Interviewer: How can a helical binder grip strands where nonpolar patches lie among charged side chains? That is the problem posed by this bacterial single-stranded DNA-binding protein.

The target: MLNKIILIGRLTKDPEMRSTTSNISVTTFMLAVDRSFTNQQGEREADFIPIVTWRKLAETCARYLTKGRLVAVSGRLQVRSYEDNNGQRRYISEVVADEVQFLERNPSASQGESSPQYTPYQQNEKPASSDFIDPVEDDDELPF

The starting 72-residue minibinder: SEFSPEEELEILRIMAEGFRDQFREIGRELARPAADEGSPSLEEELERFMRAYQEFMEAMAEAIEQLEEELS

A model of the two together, with the target as the first chain:
Amino acid sequence: MLNKIILIGRLTKDPEMRSTTSNISVTTFMLAVDRSFTNQQGEREADFIPIVTWRKLAETCARYLTKGRLVAVSGRLQVRSYEDNNGQRRYISEVVADEVQFLERNPSASQGESSPQYTPYQQNEKPASSDFIDPVEDDDELPF
Amino acid sequence: SEFSPEEELEILRIMAEGFRDQFREIGRELARPAADEGSPSLEEELERFMRAYQEFMEAMAEAIEQLEEELS
């Protein structure tokens, strides 16, 4: 049966990794995925998608991902349900990631990226139109 | 299926703690005053976010509770 989800978005916070007592690494992070349209105030809203990974991928994510990084996540949708106080079935979901691809080059591109301070805002200009979606030039400087 | 029930419980607890921290961080960012406040869309976004947070944490809590009872 087919269960595949593919998302592109930015991390909202550094990932958090913990391990079980049997040494299964588990990393969680939230991905902000912009919607393809704007609201009535002309602002583009985002969906916040819970992402979980384990084992080797979890370790890689915790090591290399930081707040604000742009990534592509692919994996499967895990749906959970619960019964609320009124007896209604409610559903929530998370993504169990199989693969995470870094979509931005390291902006400093230099060694010795020291501990950065938080960068200030400078946003709102991501283009709404344009035919420049170039996934091709991104493979020369990936850390993987 | 690839984890034992005890491992699943540990994983669920790790997930619940980790996603709670993530939800709280986003909530702080959405509530932080910006230079351009007075935008009601920020309040609506925060409210939708807090509802999603509550629903996610309720589902996690129920999944943990059910597995704890099964293992006890």

Designer: It has to cover those patches while accommodating the charges. However plausible, all structures and outcomes here are computed, not measured.

Interviewer: Is F23Y, in the binder's first helix, predicted to strengthen or weaken binding?

Designer: To strengthen it. Both rings rest against target Met30, so the contacts don't explain the hydroxyl's benefit. This variant becomes the parent, the best design so far, on which trials build.

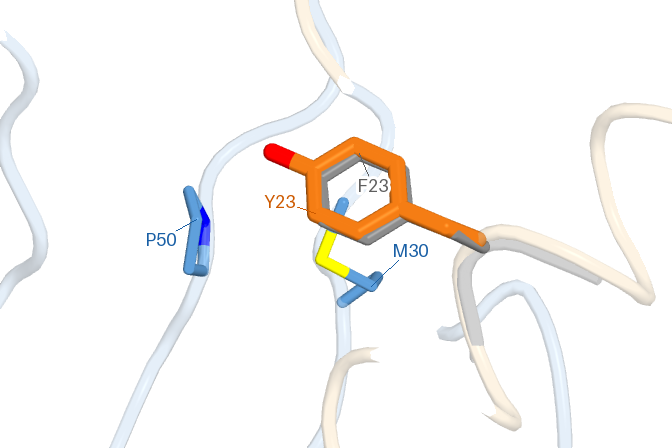
F23Y beside target Met30 and Pro50, with the old side chain gray, the new orange and target residues blue. Each close-up shows one of several predicted models, with close polar atoms joined by dashes; only those that persist from model to model count as bonds in the text.

Interviewer: Which way does binding move with Q22I, E25Q, E55D and E58I?

Designer: Sharply downward in the prediction, so the parent stays. In its first helix, Gln22 hydrogen-bonds to target Asp14's backbone and Glu25 meets target Lys13; its second-helix Glu55 and Glu58 touch target Tyr82. Isoleucine's side chain cannot make that bond, but the variant has no reliable placement, leaving the cause uncertain.

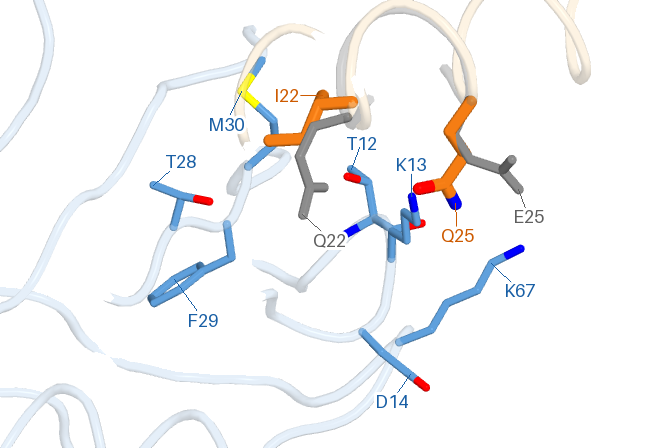
Q22I and E25Q, overlaid on the parent's pose, near target Lys13 and Asp14.

Interviewer: Could I14E, I26T and E62M weaken the interaction?

Designer: Yes, a large loss is predicted. First-helix position 14 trades contact with target Val26 for a salt bridge to target Arg18. Binder position 26 loses target Met30, and position 62 loses its polar links. Reduced nonpolar coverage may outweigh the new bridge.

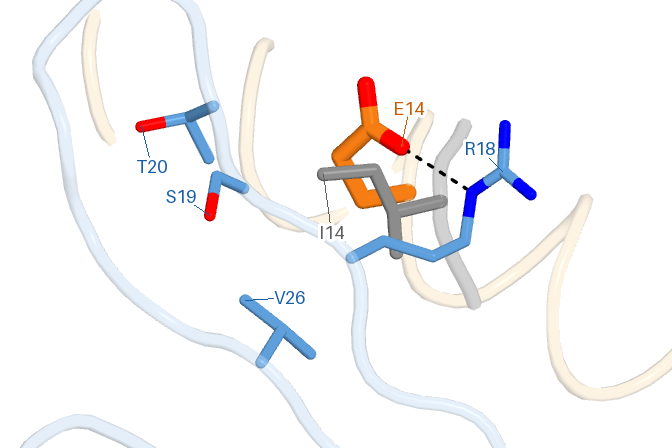
I14E among target Arg18, Thr20 and Val26.

Interviewer: Does L12F compromise binding relative to the parent?

Designer: Yes, severely, as modelled. The binder's first-helix Leu12 only grazes target Arg80, and the variant cannot be placed with confidence, so contacts offer no explanation.

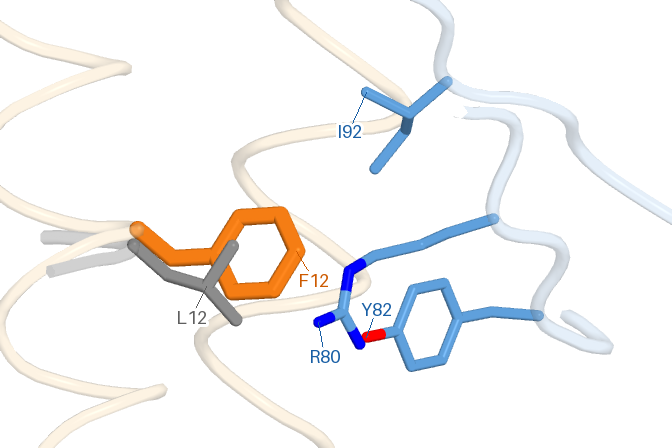
L12F near target Arg80, Tyr82 and Ile92.

Interviewer: Is complex formation favoured or disfavoured by S41T, E45Q and F56H, in the second helix?

Designer: Strongly favoured, by prediction, and all three carry forward. Binder His56 keeps phenylalanine's packing against target Pro50 and Ile92 and adds a hydrogen bond to target Glu94. A polar ring may suit this charged border, though binder Thr41 also adds packing against target Glu43, and no replacement is isolated.

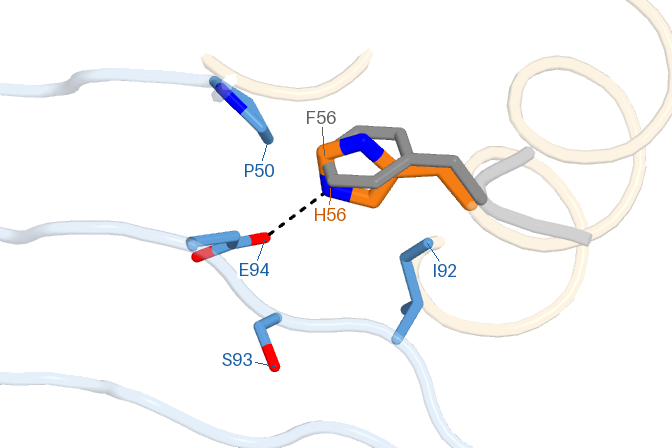
F56H beside target Pro50, Ile92 and Glu94.

Interviewer: Would F3L, E10W, E17Q and Q22E hurt how the binder sticks?

Designer: Yes, they're predicted to hurt badly, leaving no dependable pose. The parent's loop residue Phe3 lies against target Trp54, its Glu10 hydrogen-bonds to target Thr21, its Glu17 pairs with target Arg18, and its Gln22 bonds to the target backbone. Disturbing them together may cost too much.

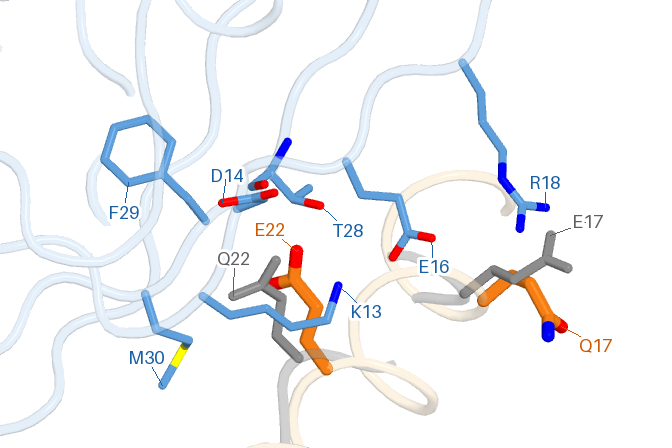
Q22E and E17Q, overlaid on the parent's pose, near target Asp14, Arg18 and Met30.

Interviewer: Should E25D, P33R, E55V and E65R strengthen or weaken binding?

Designer: They're predicted to strengthen it, and all join the parent. Binder Asp25 gains a salt bridge to target Lys13, while binder Val55 extends its contact from target Tyr82 to Arg90 and Ile92. Charge pairing or nonpolar coverage could be responsible; neither new arginine makes lasting contact.

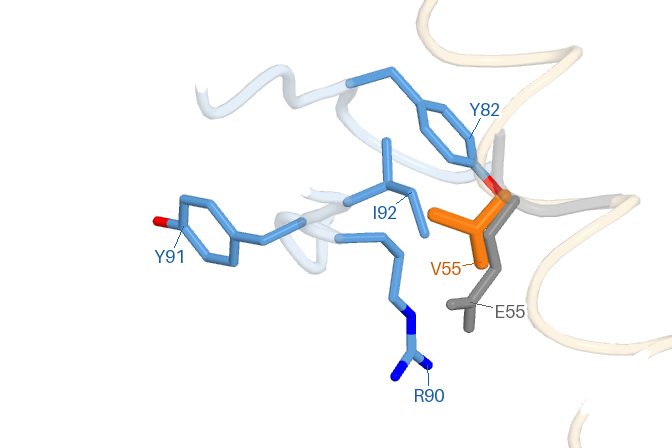
E55V beside target Tyr82, Arg90 and Ile92.

Interviewer: In which direction do R20S, D21S, Q22R and E58L shift binding?

Designer: Neither way, as computed, so the parent stays. Binder position 22 exchanges its bonds to the target backbone for a salt bridge to target Glu16. Position 21 sheds both repulsion from that glutamate and attraction to target Arg18. These trades may cancel.

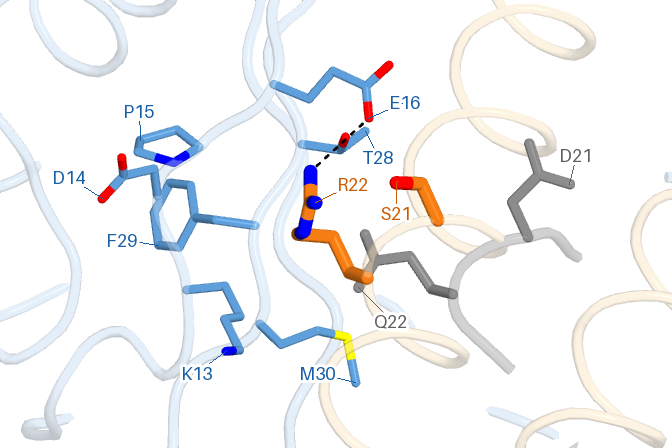
Q22R and D21S near target Asp14, Glu16 and Met30.

Interviewer: Could D21R, Q22A, M50R and A59G weaken the interaction?

Designer: Unlikely; predicted binding stays similar, and none is kept. Binder Arg21 now pairs with target Glu16 but faces target Arg18. Binder Ala22 gives up the backbone bonds, perhaps offset by binder Arg50 reaching target Phe144.

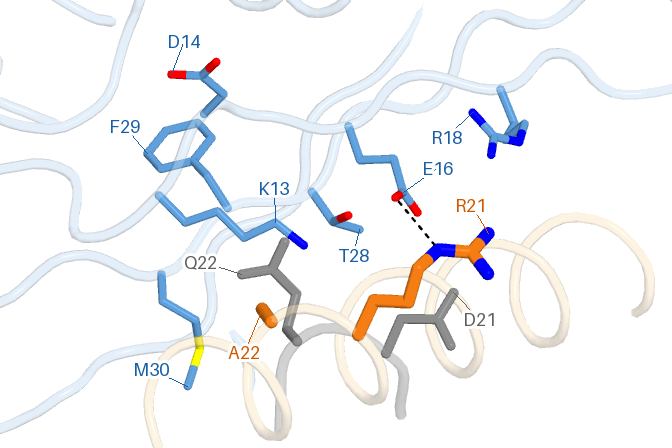
Q22A and D21R near target Glu16, Arg18 and Met30.

Interviewer: Does I26V compromise binding?

Designer: No, it's predicted to match the parent, which stays. The smaller first-helix side chain keeps target Thr12 and exchanges target Lys13 and Met30 for Phe48, apparently an even trade.

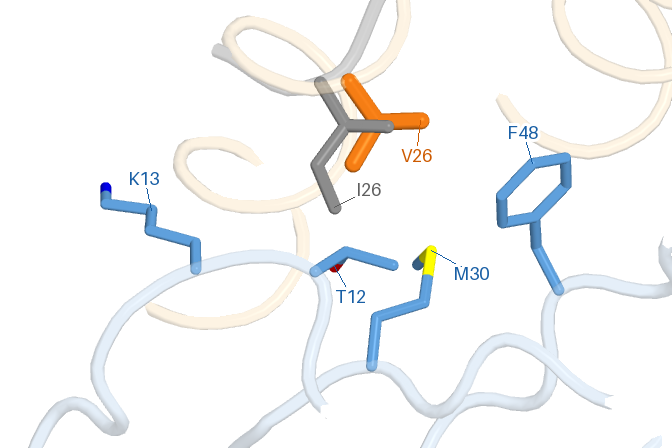
I26V among target Thr12, Lys13, Met30 and Phe48.

Interviewer: Do E2D, L12F and A59R favour or disfavour the complex?

Designer: They disfavour it in the model. Binder Phe12 and Arg59 both gain contacts, but arginine in place of the small second-helix alanine brings positive charge close to target Arg90. That repulsion may contribute.

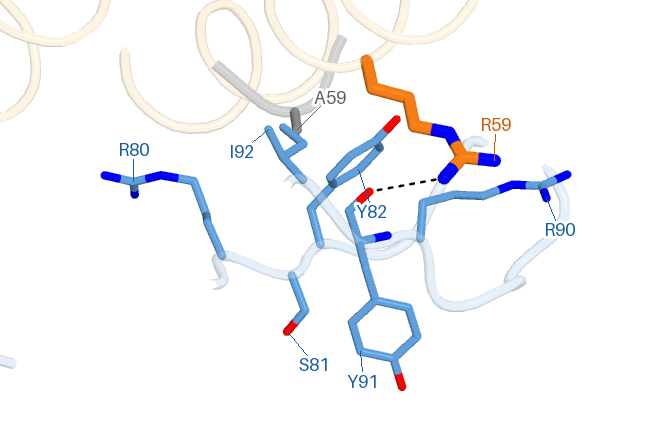
A59R near target Tyr82, Arg90 and Ile92.

Interviewer: Would F19L, Q45M and H56N hurt the binder's grip?

Designer: Yes, they're expected to hurt greatly. Binder position 19 loses target Thr28 and Ile51, while position 56 loses target Pro50 and the bond to Glu94. Removing both rings around that proline probably outweighs the extra packing from binder Met45.

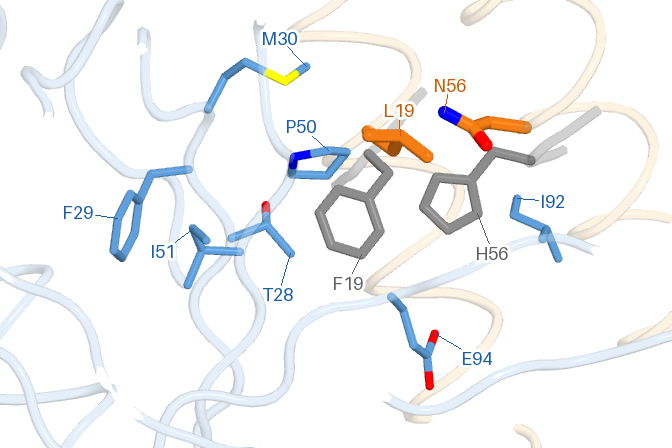
F19L and H56N around target Thr28, Pro50 and Glu94.

Interviewer: Are I14W, D21K, R24G and I26E predicted to strengthen or weaken binding?

Designer: To weaken it greatly, with no trustworthy pose to explain why. Tryptophan may crowd the space binder Ile14 fills beside target Val26, glutamate puts charge where binder Ile26 meets target Met30, and glycine can loosen a helix.

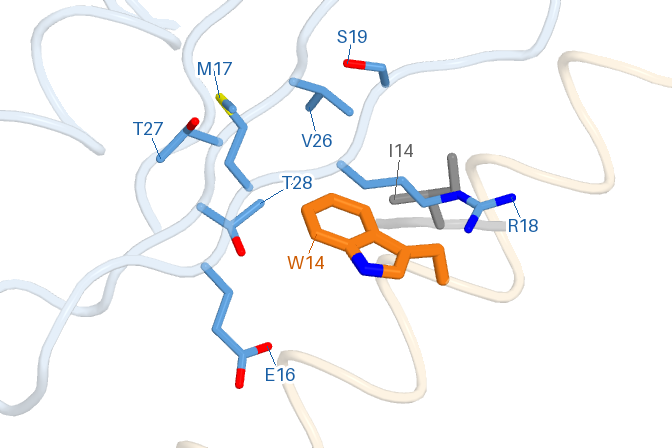
I14W near target Arg18, Ser19 and Val26.

Interviewer: Which way does binding go with F19W, D21L, R24S and E62L?

Designer: Downward, by prediction. Binder Trp19 keeps phenylalanine's partners and adds target Val52 and Glu94, yet binder positions 17 and 21 lose their salt bridges to target Arg18. The wider ring may not repay that loss.

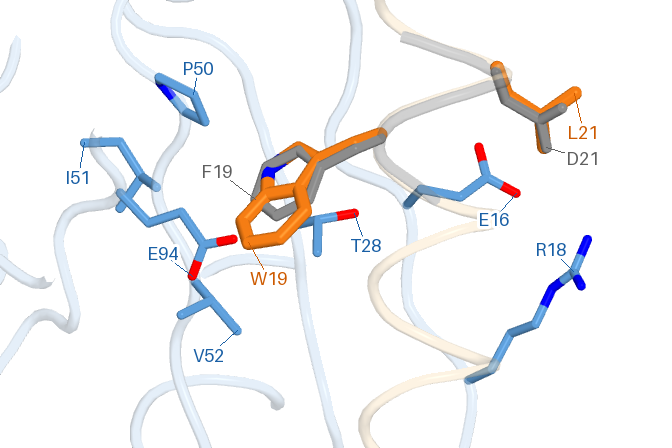
F19W and D21L near target Arg18, Pro50 and Val52.

Interviewer: Could L12F alone weaken the current parent's interaction?

Designer: Unlikely; computed binding stays similar, and leucine remains. Binder Phe12 settles against target Arg80, which leucine only brushes. Since this replacement fares far worse in an earlier parent, its effect seems to depend on the surrounding sequence.

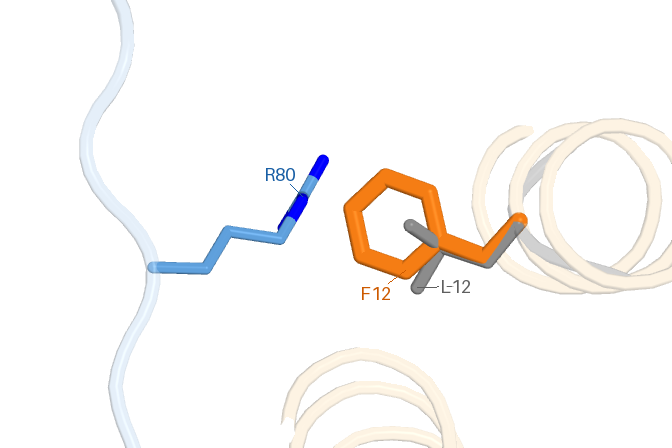
L12F beside target Arg80.

Interviewer: Do L12E, G18R and R32L compromise binding?

Designer: Yes, in the prediction, despite new salt bridges to target Arg80 and Glu16. The binder's first-helix Gly18 scarcely meets the target, whereas arginine there presses against the target's own Arg18. Repulsion or crowding may explain why binder Ile11, Ile14 and Phe19 lose some packing.

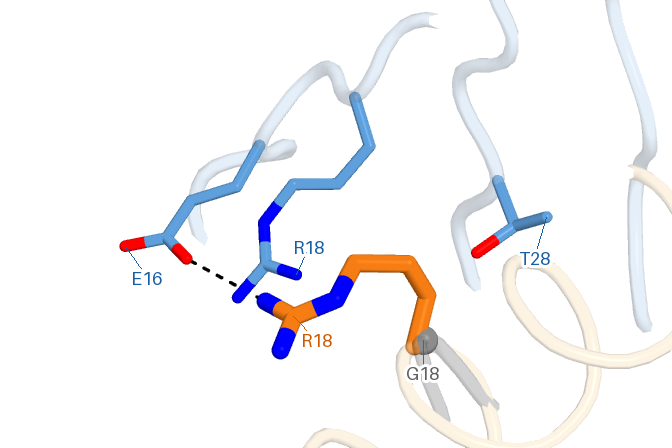
G18R near target Glu16, Arg18 and Thr28.

Interviewer: Is complex formation favoured or disfavoured by E58I?

Designer: Neither, as modelled, so it isn't kept. Glutamate and isoleucine both lean on target Tyr82 from the second helix, suggesting that this contact needs no charge.

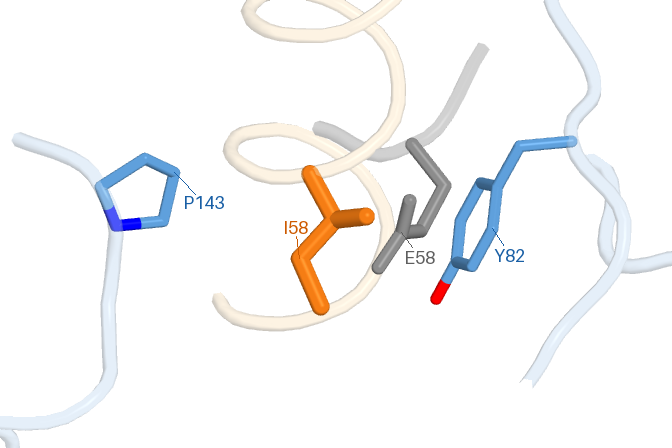
E58I near target Tyr82 and Pro143.

Interviewer: Which design comes out best overall?

Designer: The one carrying F23Y, E25D, P33R, S41T, E45Q, E55V, F56H and E65R. Its predicted binding is far better than the start's, with a confidently modelled interface.

Its sequence: SEFSPEEELEILRIMAEGFRDQYRDIGRELARRAADEGSPTLEEQLERFMRAYQVHMEAMAEAIRQLEEELS

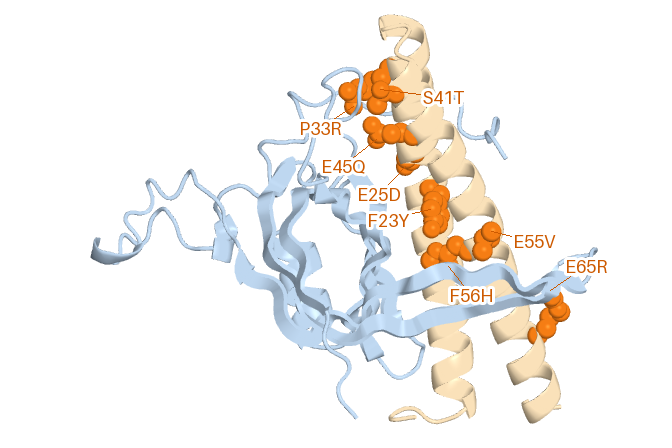
The final complex, target pale blue and binder pale orange, with side chains that differ from the start as orange spheres.

Interviewer: What does this target want from a binder?

Designer: Along the binder's first helix, the predictions favour nonpolar Ile11 and Ile14 over target Val26, aromatic Phe19 by target Pro50, and Tyr23, the only gain isolated, by target Met30. Position 26 accepts isoleucine or valine. In its second helix, they favour designs with a hydrogen-bonding ring, His56, beside target Glu94 and compact Val55 against target Ile92. Acidic binder residues 17 and 25 complement target Arg18 and Lys13, while positions 21, 22 and 58 tolerate some variety.

Grouped replacements argue, less certainly, against charge or bulk at binder position 14, polar residues at 26, arginine at 18 or 59 near the target's arginines, and removing the rings at 19 and 56 together. The predictions favour adding polar contacts while keeping the nonpolar patches covered.